# Reading a minibinder interface on L-2,4-diaminobutyric acid acetyltransferase

The starting design was an 82-residue helical minibinder, modelled with its second helix lying against L-2,4-diaminobutyric acid acetyltransferase from Campylobacterota.

Target sequence: MNEDIQLVNPTKGDAKSIYNLIKNSKPLDLNSQYLYLLQTTYFSDTCLIAKHNYKVIGFVSGFIHPKDENIFFVWQVAVDSSYRGQNIAFKMLKELFSKDTLSNIKYIHTTISPSNIASQKVFEKFANEFEFDKEISIFATKEDFDDAHEDELLYMMKPKVNIIKGL

Starting design: VSSADEGMTPAEQLAELERLKSKMEAGKYSVVSYVIYSYMLLRYLRKNGYEDQAAELEALKATEDGPRVMARIIQEAKEAAQ

On that helix, binder V32 and I36 covered a hydrophobic patch that included the target's F97, I105, F126 and F130. Binder K23 and K28 formed salt bridges with target D100, Y29 met the target's C-terminal tail at K165, and the binder's N-terminus reached target N87, K125 and E129.

All structures and binding effects described here were computed and would need to be confirmed by experiment. Each mutant was built on the best design so far and compared with it.

## The central helix and flanking loops

The first mutant combined Y29→W with S30→A and was strongly disfavored by the calculation. Y29 had rested on target K165 and made a backbone hydrogen bond with it, while S30 had sat against target S103 and I105. The mutant could not be placed reliably on the target, so neither the larger ring nor the missing hydroxyl could be singled out.

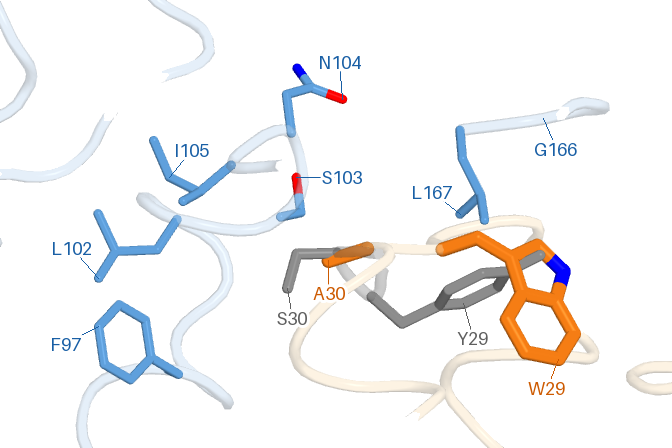
Y29→W and S30→A near target S103, I105 and L167, with old side chains gray, new ones orange and target residues blue. Throughout, dashed lines are the polar contacts of just the one model drawn; only those that persist from model to model count as bonds in the text.

S2→G with E6→R left predicted binding about the same. Glycine used its backbone to keep a hydrogen bond to target K125, and arginine, like the glutamate before it, only grazed target N87 and K91. Neither original side chain seemed essential.

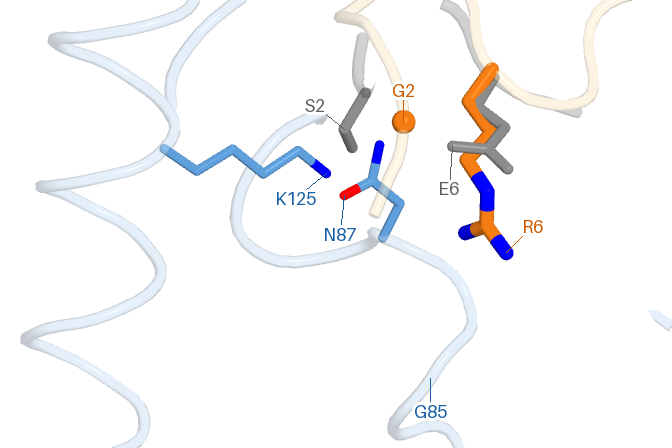
S2→G and E6→R beside target G85, N87 and K125.

With I36→L, the modelled interface deteriorated. Leucine touched the same target residues, K94, F126 and F130, but binder V35 lost target I163 and binder M40 lost target K94. The two side chains are equal in size and branch differently, so the swap may have shifted how the helix sat.

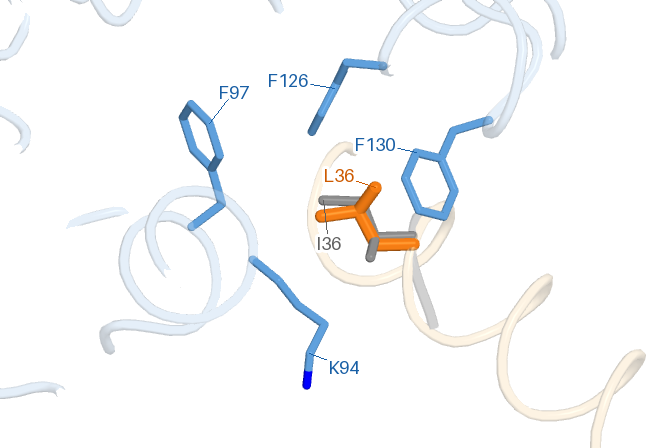
I36→L among target K94, F97, F126 and F130.

Pairing E6→R with S33→D gave a poorer predicted binder. Arginine hydrogen-bonded to the backbone of target G85, and aspartate pressed against target S98, which serine had only brushed. Meanwhile, binder K23 lost its salt bridge to target D100. Since E6→R had been tolerated in another pairing, aspartate was the likelier cause, though it was never tested alone.

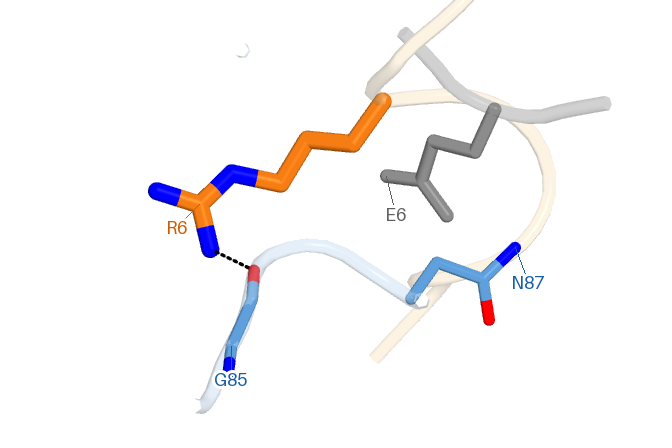
E6→R beside target G85 and N87.

The mutant carrying E16→F and S33→L underperformed in silico. Phenylalanine removed a like-charge approach to target E95 but found no lasting contact. Leucine settled against target S98, and binder V35 gained target F130. These apparent gains did not explain the outcome, although both mutants that enlarged S33 had now fallen short.

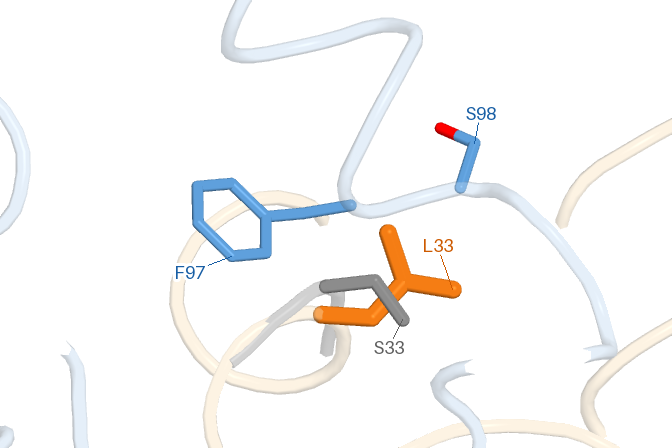
S33→L beside target F97 and S98.

S30→Q together with E64→F was expected to reduce affinity sharply. E64 had made no lasting contact, whereas S30 had nestled against target S103 and I105, and the mutant yielded no trustworthy binding arrangement. Both mutants altering S30 had ended this way, hinting at a need for a small polar residue, but each carried a second swap.

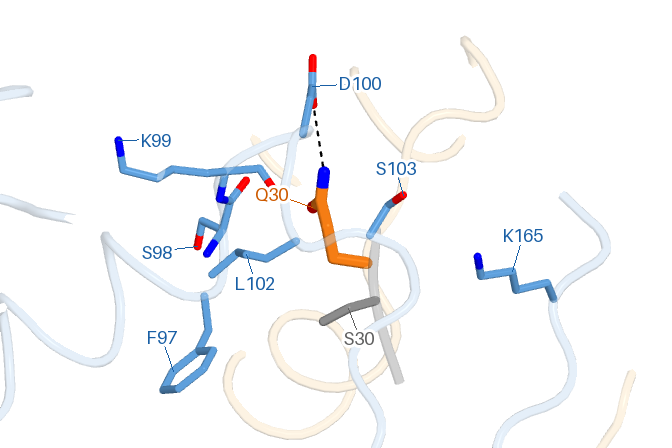
S30→Q near target F97, S98, D100 and S103.

The modelled interface improved when E6→A, V35→T and A77→L were made together. V35 had touched target P159 and I163. Threonine, similar in shape but bearing a hydroxyl, kept P159 and traded I163 for the target's F130 and F132. A6 only skimmed target K91, and position 77 stayed clear of the interface.

Elsewhere, binder M24 and E25 reached target L167, and binder V31 gained target P159 while losing its backbone hydrogen bond to target I105. Target E95 lost both its unfavorable neighbor, binder E16, and its salt-bridge partner, binder R19. No single swap could be credited, and all three were carried forward.

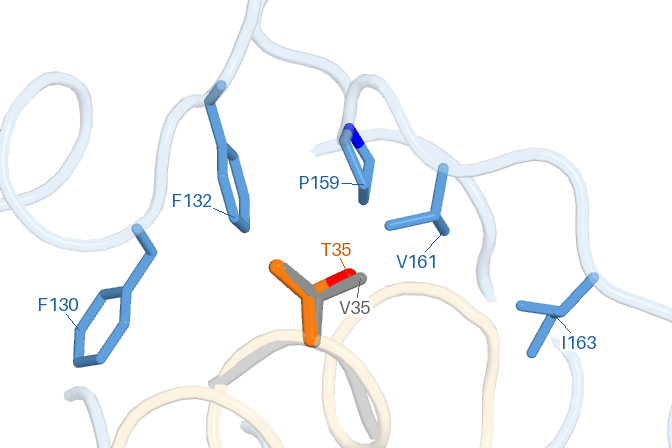
V35→T among target F130, F132, P159, V161 and I163.

## The first helix

L20→F was favored by the calculation. Neither leucine nor phenylalanine made lasting contact with the target. Yet binder S2 gained a hydrogen bond to target E129, and binder S3 engaged target F90 and K125, while binder M24 let go of target L167. The larger ring may have altered the binder's internal packing and thereby its seating. This mutant became the best design so far.

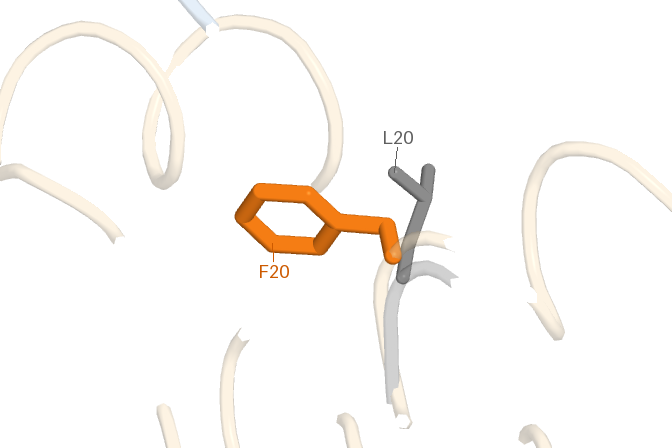
L20→F, with no target residue near enough to be drawn.

Predicted affinity was essentially unchanged by P10→S with R19→K. Neither position held the target steadily before or after, and lysine preserved the positive charge. Binder S3 lost its hydrogen bond to target N87 and binder V31 left target P159, at no evident cost.

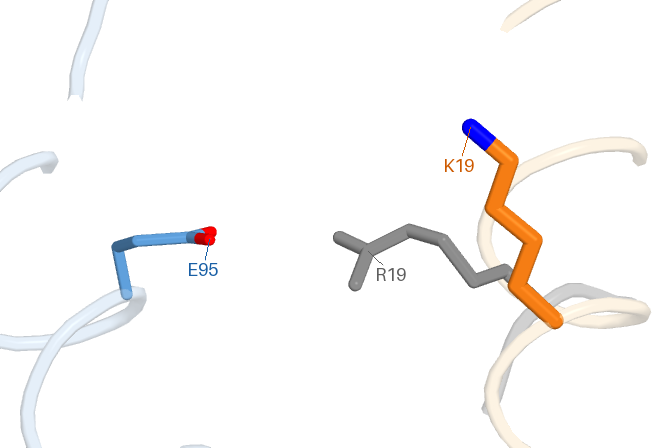
R19→K near target E95.

## Around the target's tail and the binder's N-terminus

Y29→M produced a poorer predicted binder. Tyrosine had lain against target K165, made a backbone hydrogen bond with it, and hydrogen-bonded to the backbone of target G166. Methionine replaced these with packing on target L167, which binder E25 no longer reached, and binder S3 lost hydrogen bonds to target N87 and K125. A flexible side chain with neither ring nor hydroxyl apparently held the tail less well.

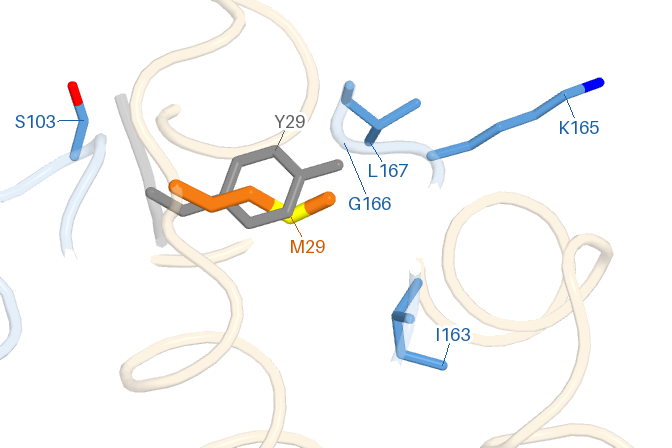
Y29→M near target I163, K165, G166 and L167.

The calculation was indifferent to P67→A. Proline had rested on target I163, while the smaller alanine only brushed target K165 and L167. Binder Y34 lost target V161, and binder A62 and E64 lost backbone hydrogen bonds to target N162, suggesting that this edge of the interface was forgiving.

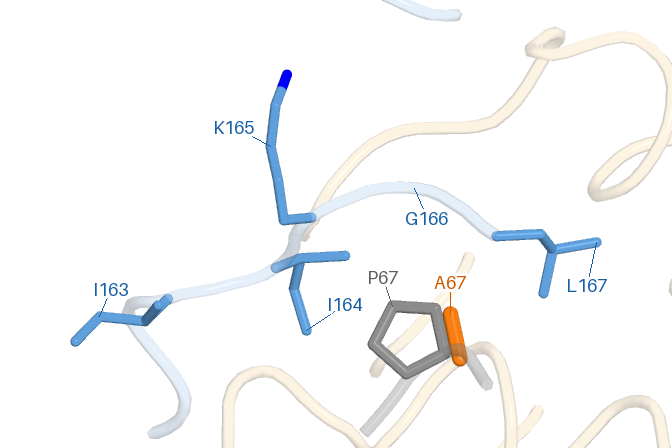
P67→A beside target I163, K165 and L167.

Combining A4→D with P67→A was expected to reduce affinity. A4 had tucked against target F130, its backbone hydrogen-bonding to target K94 and E129. Aspartate lost these interactions and put a negative charge beside E129. A67 again gave up target I163, and new packing on target I164 did not compensate. Because P67→A alone had been neutral, the aspartate was probably responsible.

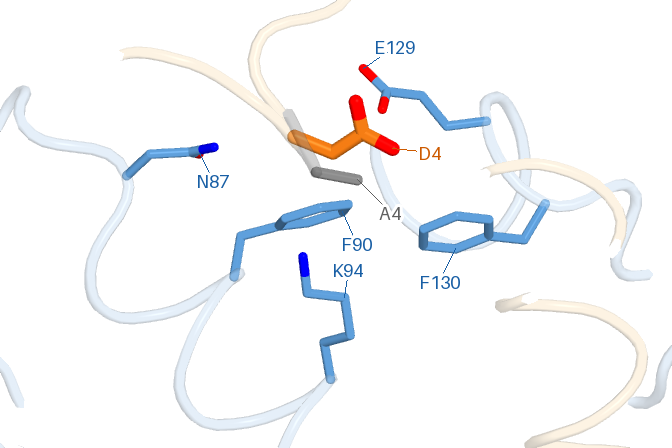
A4→D among target F90, K94, E129 and F130.

The charge reversal E25→K underperformed in silico. Glutamate had leaned on target L167, whereas lysine found no steady partner. Farther away, binder S3 lost its hold on target F90 and E129. Losing the tail contact may have mattered, although the role of charge itself remained unclear.

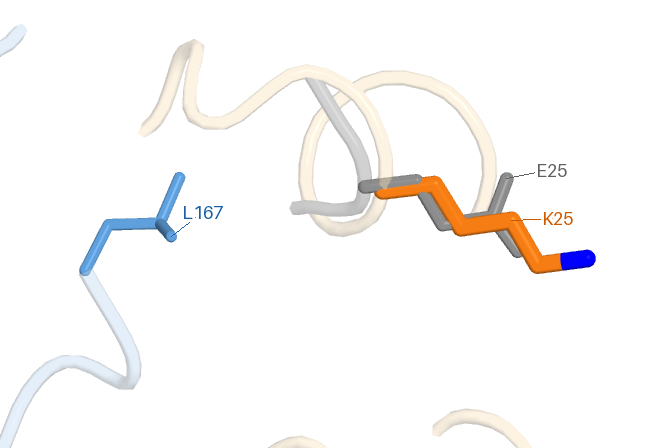
E25→K near target L167.

With G27→E, the modelled interface deteriorated. Glycine had lightly touched target S103 and K165, and glutamate merely extended that loose contact to target G166 and L167, forming no salt bridge. The contacts did not account for the decline. Glycine can adopt backbone angles that strain other residues, which this loop may have required.

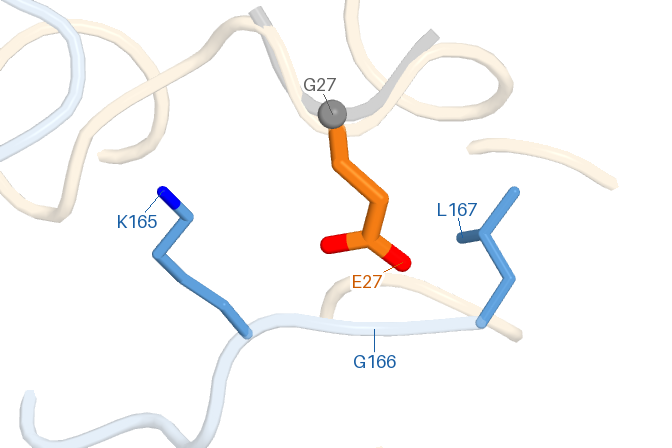
G27→E beside target K165, G166 and L167.

## The rim and supporting helices

On its own, R19→K made no appreciable difference in silico. Neither side chain engaged the target steadily, and although binder V31 again lost target P159, the two positive residues appeared interchangeable.

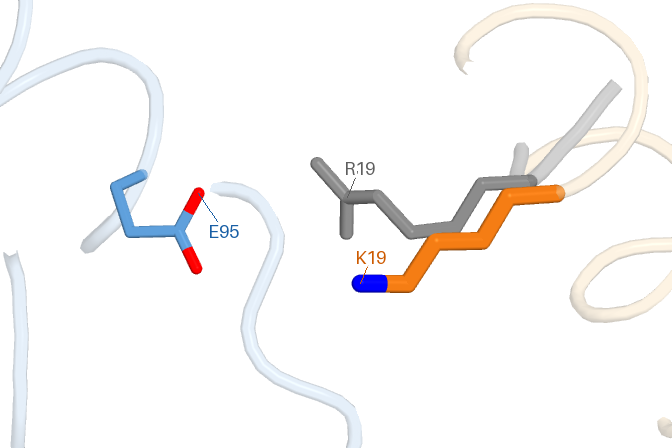
R19→K and target E95.

The mutant with E16→L, Y29→E and E64→Q was a far poorer predicted binder. E16 had by now formed a salt bridge with target K94, which uncharged leucine could not keep. E29 still touched target K165 but lacked the hydrogen bonds that Y29 had made with the tail. Q64 lost the backbone hydrogen bond to target N162 and only grazed target I164, and binder S2 and S3 lost contacts too. The blame could not be divided, but the result agreed with the earlier cost of replacing Y29.

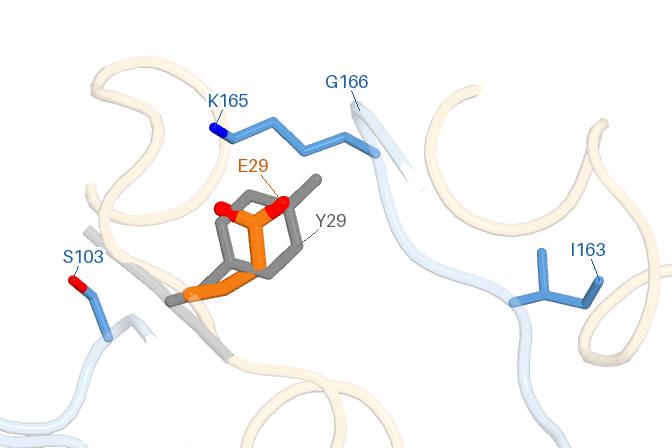
Y29→E near target S103, I163, K165 and G166.

P10→S with P67→A was neither favored nor disfavored by the calculation. Position 10 stayed off the target, and A67 again released target I163. Binder Y29 exchanged its contacts with target K165 and G166 for packing on target I164. The tail thus seemed able to rest against tyrosine in more than one way, so those particular hydrogen bonds were probably not the whole of its value.

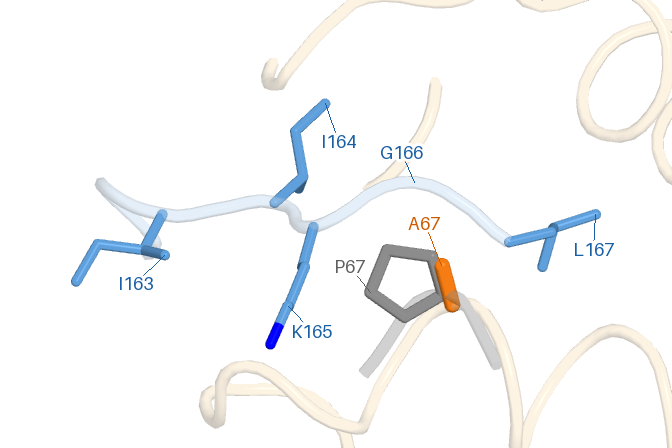
P67→A near target I163, I164, K165 and L167.

R19→K combined with L57→F outperformed the best design so far in silico, and both swaps were kept. Neither position contacted the target steadily, before or after. Binder G27 gained a backbone hydrogen bond to target K165, while binder I36 lost target F97 and binder A62 and E64 lost their backbone hydrogen bonds to target N162. Since R19→K alone had been neutral, L57→F was the likely source of the gain, perhaps through packing within the binder.

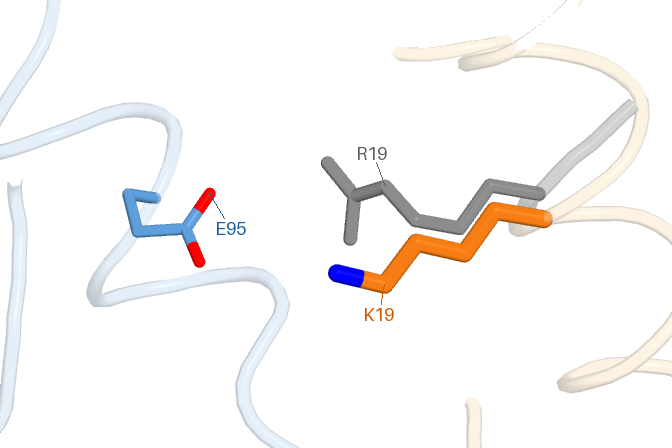
R19→K shown with target E95.

## The whole interface

That mutant was the best overall and a far better predicted binder than the starting design, with a confidently modelled interface. It carried E6→A, R19→K, L20→F, V35→T, L57→F and A77→L.

Final design: VSSADAGMTPAEQLAELEKFKSKMEAGKYSVVSYTIYSYMLLRYLRKNGYEDQAAEFEALKATEDGPRVMARIIQELKEAAQ

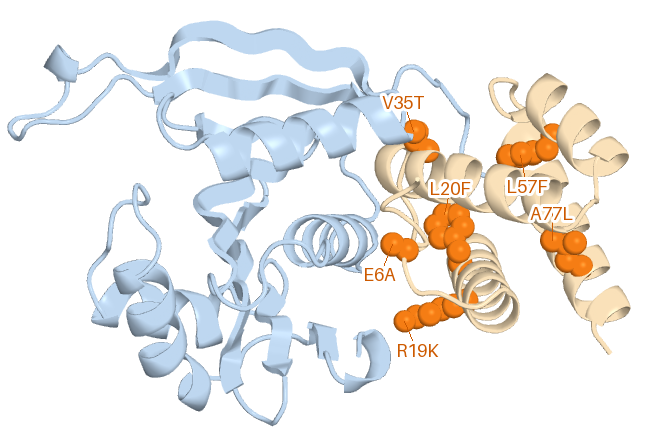
The final complex, with the target pale blue, the binder pale orange and side chains that differ from the start as orange spheres.

The predictions favored a compact, largely hydrophobic helix face, with binder V31, V32, T35 and I36 covering the target's I105, F126, F130, F132 and P159. Shape mattered at position 36, where isoleucine beat leucine. Around this core, the best model kept binder K23 and K28 paired with target D100 and binder E16 with target K94. Along the target's tail, the predictions preferred tyrosine at binder position 29, glycine at 27 and glutamate at 25. They also favored a small, uncharged residue at position 4, beside target E129 and F130, and phenylalanine at the noncontacting position 20 and probably 57.

The changes to avoid, by these calculations, were replacing Y29 or G27, reversing the charge at 25 and placing an acid at 4. Altering S30 or enlarging S33 also looked risky, though that evidence came only from combined swaps. Binder positions 10, 19 and 67 tolerated the swaps tried there.